User: The target is a putative mismatch repair protein, or one domain of it: MEGYYEIKDKHPDYLLIFRKADFCEMYANDAAIASKVLNIDIRKQTHGHGQTLLMIRFPCNELDNHLTKLIRSGIRVALCE
The starting antibody Fv is: VH: QVQLQESGPGLVKPSETLSLTCTVSGFSISDYALHWVRQAPGKGLEWLGVINYKGTTNYNTPFTSRLTISVDTSKNQFSLKLSSVTAADTAVYYCARLRGDYFDHWGQGTLVTVSS VL: EIVLTQSPDFQSVTPKEKVTITCRASQSVDDFVHWYQQKPDQSPKLLIKHASTLESGIPSRFSGSGSGTDFTLTINSLEAEDAATYYCQQSDDYPFTFGQGTKLEIK

This is the structural model for those sequences.
């Protein structure tokens, strides 16, 4: 989650997927878009300083299929570590 | 309707290989990974491993030398093989679908007894 | 691996009473905890996802709370059909692990 807004400011047209070990996460408006396209439950998660962000999470072994769906929907995607 | 159904022999001899199949319907196998979970009689749930539609797996550590999970996307089927079984492998075996990071559907389970 | 410890192991409860079941993780798992109900000779059934989100079709008498290491499943007015074994499960890291289970019986 750290650095999400920093990267998003540089690449506002990209939907960001963050790889956290064996799981991938997406935040804020990117999570809202991906939740609808991928049919994955979206939820609010509270972070440091009391900020709440929308979030989705899925195993990285599903990434290839999810990435294909997002790209076929006309969405630009960036993979972040 | 999302359905998962386990099948296979209910009795396996010690030292042999336990072999099960999970047949799925009502969803695209390419959209979800299949997990195997077992439950020894009167005991809790134990996660065994996962496979995706491309065959990528992750196994629970105690089983890495004995467990093979495979997928046949043309048949909407996932398979489990557990080699060198003992009485400790007697359990109900479930296949389960992961949505995001929780199990939203489970098969009915199949009891496998390891006995000579 | 992440160990989940449930409490109590067993509870006999009068109908209409409030039931609380706890699950404690050996390390922080954020809100990546889910609750399942298992009736005798049945497969587990999802009740609560991500600590506090009720699964569709589950009665509102079930609720969940917690974050980090301490989680609670609450049944606010127990019904006879709620007699079952309840499991917490974490999805923060592989291997996925389950609590040992809490068996509820009706007096």
């Amino acid at each position: 989650m750290e650095g999400y807004y920093e990267i998003k400011d540089k690449h506002p047209d990209y939907l960001l997927i963050f790889r956290k070990a064996d799981f991938c996460e997406m935040y804020a408006n990117d999570a809202a878009i991906a939740s609808k396209v991928l049919n994955i439950d979206i939820r609010k998660q509270t972070h440091g300083h009391g900020q709440t962000l929308l979030m989705i999470r899925f195993p990285c072994n599903e990434l290839d299929n999810h990435l294909t769906k997002l790209i076929r929907s006309g969405i630009r995607v960036a993979l972040c570590e | 309707q999302v359905q998962l159904q386990e099948s296979g022999p209910g009795l396996v001899k010690p030292s042999e290989t336990l072999s099960l199949t999970c047949t799925v319907s009502g969803f695209s196998i390419s959209d979800y990974a299949l997990h195997w979970v077992r439950q020894a009689p009167g005991k809790g749930l134990e996660w065994l491993g996962v496979i995706n539609y491309k065959g990528t797996t992750n196994y629970n550590t105690p089983f890495t030398s004995r467990l093979t999970i495979s997928v046949d996307t043309s048949k909407n089927q996932f398979s489990l093989k557990l080699s060198s079984v003992t009485a400790a492998d007697t359990a109900v075996y479930y296949c389960a679908r992961l949505r995001g990071d929780y199990f939203d559907h489970w098969g009915q389970g199949t009891l496998v007894t390891v006995s000579s | 691996e992440i160990v989940l410890t449930q409490s109590p192991d067993f509870q006999s409860v009068t109908p209409k009473e409030k039931v609380t079941i706890t699950c404690r993780a050996s390390q922080s798992v954020d809100d990546f905890v889910h609750w399942y109900q298992q009736k005798p000779d049945q497969s587990p059934k999802l009740l609560i996802k991500h600590a506090s989100t009720l699964e569709s079709g589950i009665p509102s008498r079930f609720s969940g709370s917690g974050s980090g290491t301490d989680f609670t499943l609450t049944i606010n007015s127990l019904e006879a059909e709620d007699a079952a074994t309840y499991y917490c499960q974490q999805s923060d890291d592989y291997p996925f692990t389950f609590g040992q289970g809490t068996k509820l019986e009706i007096k």
Where do they meet?

Model: The site spans target helix residues N61, E62, D64, N65, H66 and K69, strand residues F23, R43–Q45 and R57–P59, and loop residues D22 and N39–D41. Numbering is sequential along each chain, and binder residues carry VH or VL. All structures and binding effects here come from computation, not measurement.

User: What do VH D31Q and N52L with VL K49Y and S91I do?

Model: VH D31 contacts target N65 and K69, VH N52 the backbone of target N61, VL K49 target D41, and the VL S91 backbone target R57. The candidate is a predicted loss. Its pose is uncertain, though removing salt bridges may contribute.

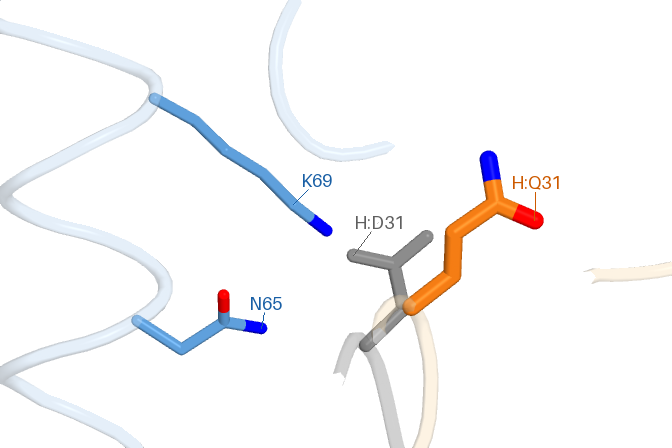
VH D31Q is shown with the old side chain gray, the new one orange, and target N65 and K69 blue. Throughout, dashed lines are the polar contacts of just the one model drawn; the text goes by what most predictions agree on, which may be fewer bonds.

User: And VH N58M alone?

Model: VH N58 grazes target D22. Methionine is expected to reduce affinity, with no reliable pose to explain why.

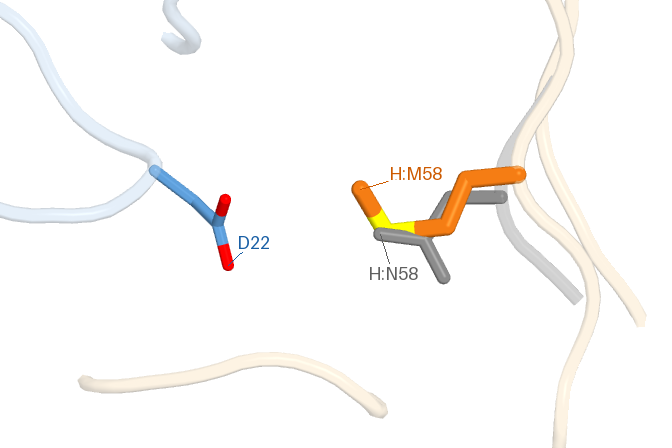
VH N58M appears with target D22.

User: What about VH T56Q, G100W and Y102R with VL S91W?

Model: VH T56 brushes target N61, and VH G100 target I40 and R57–P59. VH Y102 and VL S91 hydrogen-bond to target D41 and R57, respectively. This is expected to be a weaker binder. Its placement is unresolved, so crowding by tryptophan is only a guess.

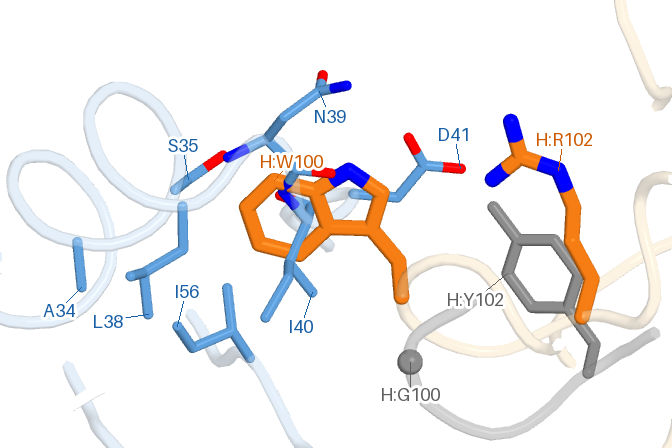
VH G100W and Y102R are overlaid on the reference pose, with target residues including N39, I40 and D41.

User: How do VH Y32V, N52D and N58Q with VL Y94T fare?

Model: VH Y32 skims target N39, VH N52 and N58 meet target N61 and D22, and VL Y94 rests against target D22 and F23. The result is a predicted loss, without a dependable pose or an identifiable culprit.

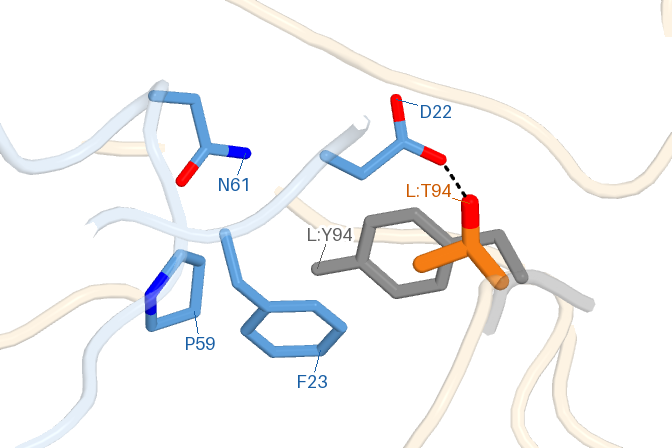
VL Y94T appears with target D22, F23, P59 and N61.

User: And VH Y32F and Y53S with VL D31E and H50Y?

Model: The VH tyrosines lie by target N39 and N65, while both VL residues engage target R43. These mutations are expected to reduce affinity, and their contacts remain uncertain.

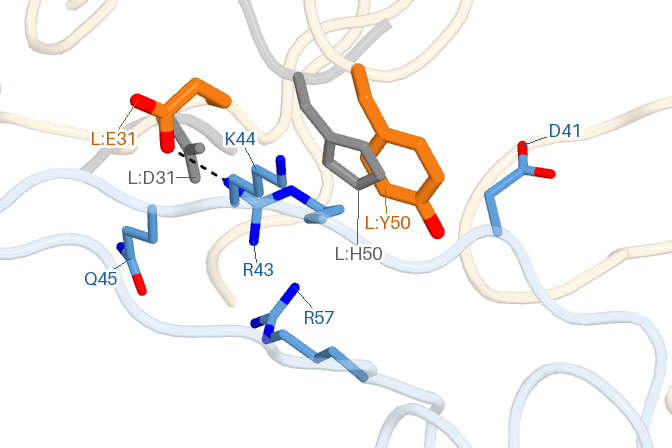
VL D31E and H50Y appear with target D41, R43–Q45 and R57.

User: What about VH N52E and R99D with VL D30E and S91D?

Model: VH R99 hydrogen-bonds to target N39 and pairs with target D41. VL D30 grazes target Q45, while VH N52 and VL S91 bond to target N61 and R57. A predicted loss follows. No trustworthy pose emerges, but an acid facing target D41 may be repelled.

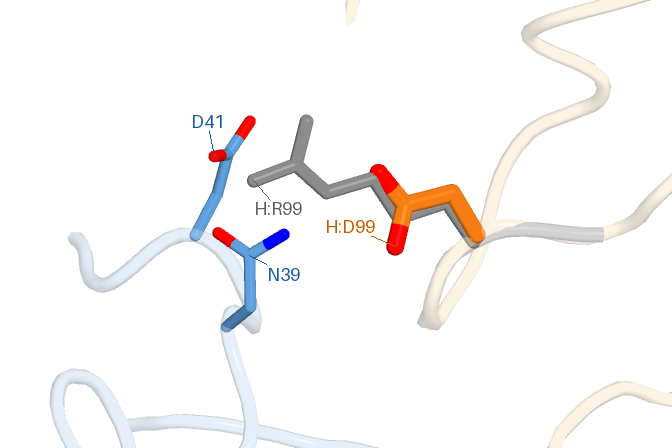
VH R99D is overlaid on the reference pose, with target N39 and D41.

User: What does VH A33T do?

Model: The alanine sits against target E62. Threonine brings a large predicted gain and becomes the reference. It keeps that packing and adds side-chain and backbone hydrogen bonds to target E62. These probably outweigh losing VH Y53's packing against target N65 and VL H50's hydrogen bond to target R43.

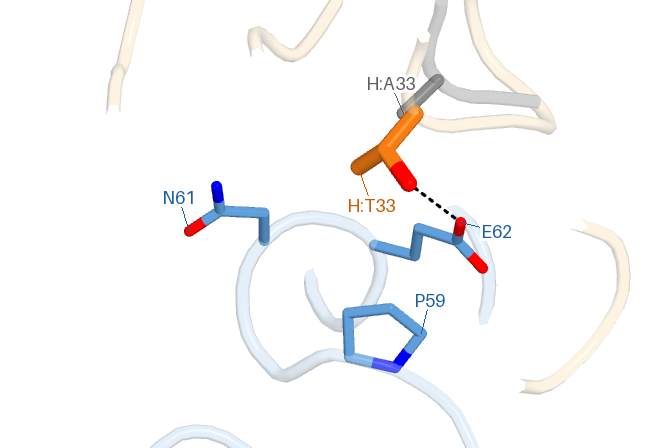
VH A33T appears with target P59, N61 and E62.

User: And VL F32N?

Model: The phenylalanine lies against target R43, M55 and R57. This candidate is expected to be a stronger binder and is carried forward. Asparagine hydrogen-bonds to target R43 and still touches target R57. Elsewhere, VH D101 pairs with target R43 and VH Y53 regains its packing. A small polar group plausibly suits these arginines better than a ring.

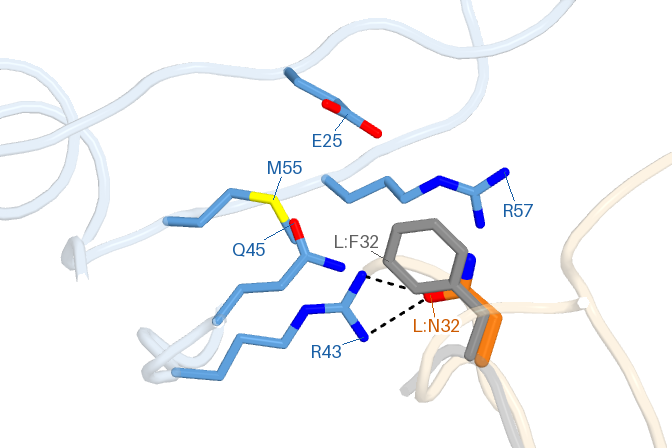
VL F32N appears with target E25, R43, Q45, M55 and R57.

User: How about VH N58R with VL S91G, D92E and D93S?

Model: VH N58 only brushes target D22, VL D93 puts a like charge near that same acid, and the VL S91 and D92 backbones bond to target R57. The set is expected to enhance affinity and becomes the reference.

VH R58 now forms a salt bridge with target D22, and VL E92 with target R57. The backbone bonds persist, and VL S93 grazes target F23. VH D101 loses its bridge to target R43 and replaces VL Y94 against target F23. Better charge matching likely helps, but no mutation can be credited alone.

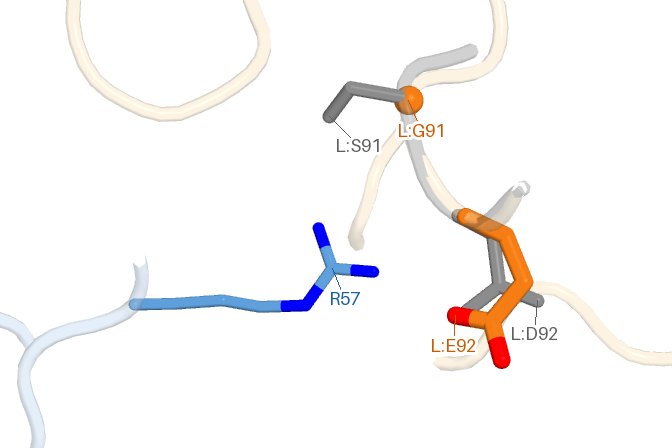
VL D92E and S91G appear with target R57.

User: What happens with VL D31R?

Model: The aspartate forms a salt bridge with target R43. Reversing its charge gives a predicted loss. Arginine merely skims target K44, Q45 and T46, and VL E92's bridge to target R57 also disappears. Lost charge pairing is the likely cause, although VH D101 regains target R43.

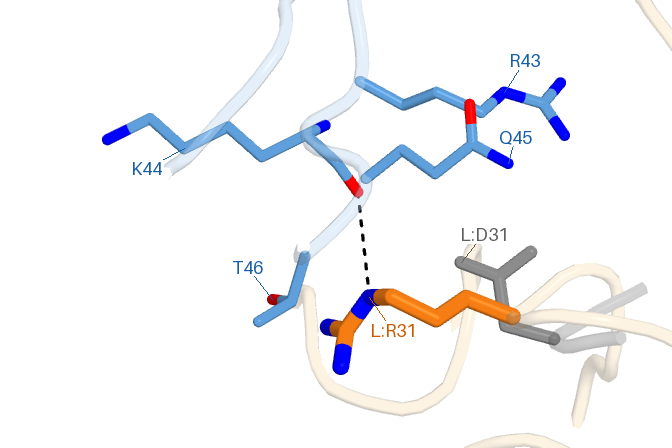
VL D31R appears with target R43–T46.

User: And VH L98D?

Model: The leucine rests on target P59. This is expected to be a much weaker binder. Aspartate finds no lasting contact, and VH T33 loses its hydrogen bonds to target E62, though VH N52 bonds there instead. The proline ring probably needs a nonpolar partner, which may also keep neighboring contacts aligned.

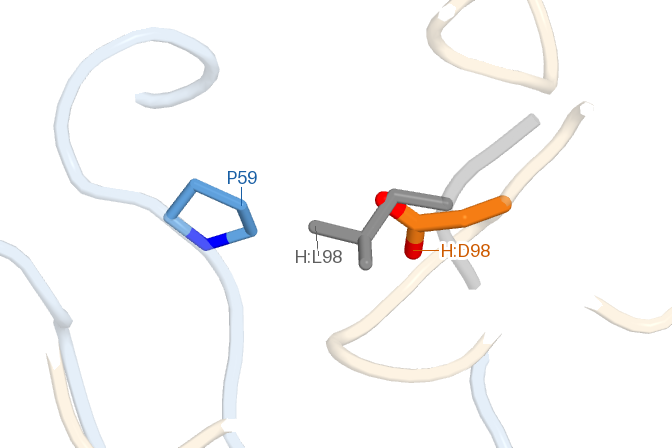
VH L98D appears with target P59.

User: What about VH T33D and V50G with VL N32R and E92D?

Model: VH T33 bonds to target E62, VH V50 brushes target N61, VL N32 bonds to target R43, and VL E92 pairs with target R57. The predicted loss is large. VH D33 bonds to target N61 but sits near the acidic target E62. VL R32 pairs with target E25 but approaches target R43 and R57. VH G50 has no stable contact, and VL D92 keeps only the backbone bond. Like-charge repulsion plausibly contributes.

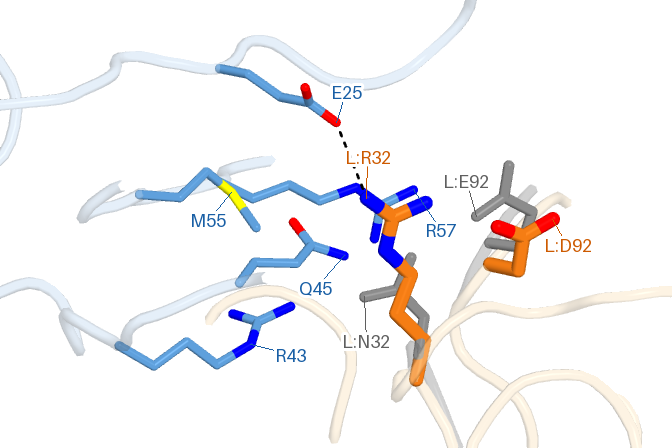
VL N32R and E92D appear with target E25, R43, Q45, M55 and R57.

User: How does VH Y53F fare?

Model: The tyrosine leans on target N65. Predicted affinity is essentially unchanged, so the reference stays. Phenylalanine touches that residue only lightly, suggesting the hydroxyl and closer packing matter little.

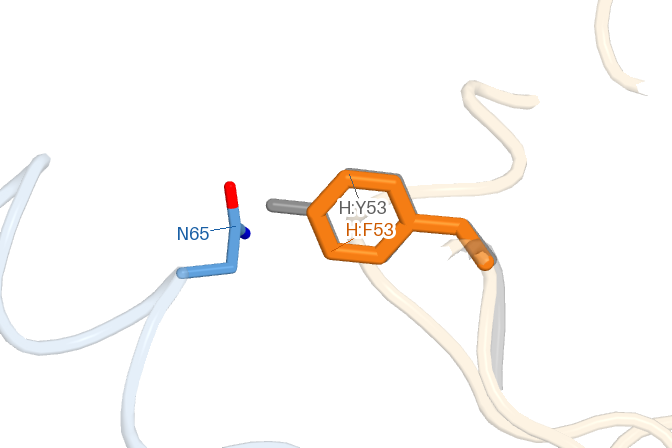
VH Y53F appears with target N65.

User: And VL G91D?

Model: The glycine backbone bonds to target R57. Aspartate is expected to reduce affinity. It keeps that bond and adds a salt bridge to target R57, but VL E92 loses its own, and VH D101 shifts from target F23 to target R43. The neighboring acids may compete for the same arginine.

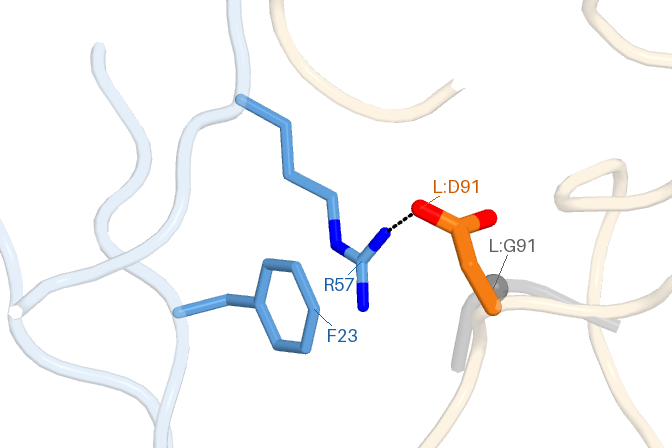
VL G91D appears with target F23 and R57.

User: What does VH S30R do?

Model: The serine bonds to target N65 through its backbone. The mutation is predicted to be about neutral and is not kept. Arginine makes the same bond, which probably explains the tolerance.

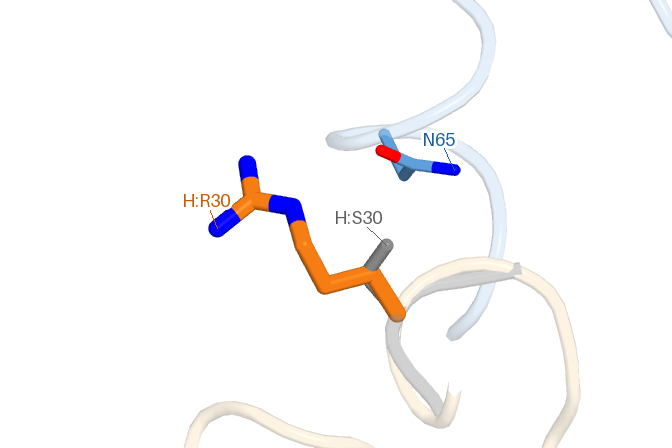
VH S30R appears with target N65.

User: How about VH D31N, G100R and Y102R with VL S93K?

Model: VH D31 engages target N65 and K69, VH G100 skims target F23 and R57–P59, VH Y102 bonds to target D41, and VL S93 grazes target F23. Together the mutations are expected to reduce affinity sharply.

Both arginines pair with target D41, and VH R100 presses against target I40 and F58. VH N31 hydrogen-bonds to the same partners without the salt bridge, and VL K93 remains peripheral. VH T33 loses its bonds to target E62, and VH L98 leaves target P59. Added bulk may displace those contacts, though no mutation is isolated.

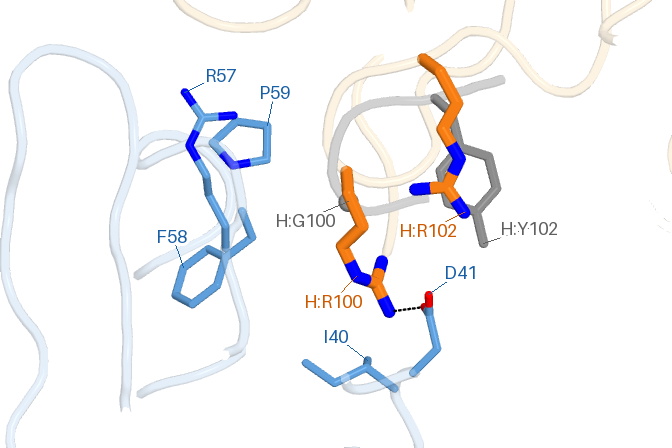
VH G100R and Y102R appear with target I40, D41 and R57–P59.

User: Which design is best overall, and what does this target want?

Model: The best carries VH A33T and N58R with VL F32N, S91G, D92E and D93S: VH: QVQLQESGPGLVKPSETLSLTCTVSGFSISDYTLHWVRQAPGKGLEWLGVINYKGTTRYNTPFTSRLTISVDTSKNQFSLKLSSVTAADTAVYYCARLRGDYFDHWGQGTLVTVSS VL: EIVLTQSPDFQSVTPKEKVTITCRASQSVDDNVHWYQQKPDQSPKLLIKHASTLESGIPSRFSGSGSGTDFTLTINSLEAEDAATYYCQQGESYPFTFGQGTKLEIK
It is expected to be a much stronger binder than the start, and its interface is confidently modelled.

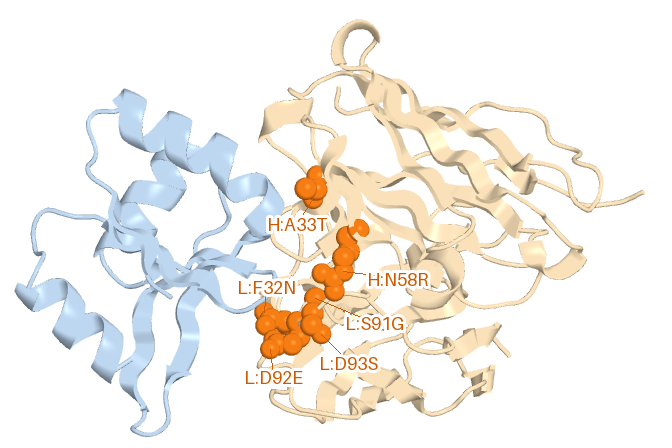
The final complex shows the target in pale blue, the binder in pale orange, and mutated side chains as orange spheres.

The predictions favor a small hydrogen-bonding side chain at VH 33 for target E62, nonpolar packing at VH 98 for target P59, and a neutral polar group at VL 32 for target R43. Around these, they favor matched charges: VH D31, R58 and R99 opposite target K69, D22 and D41, and VL D31 and E92 opposite target R43 and R57. VH 30 and 53 tolerate the mutations tried. The predictions disfavor like charges near target E62 or R43, an extra acid at VL 91 and, less certainly, bulk at VH 100.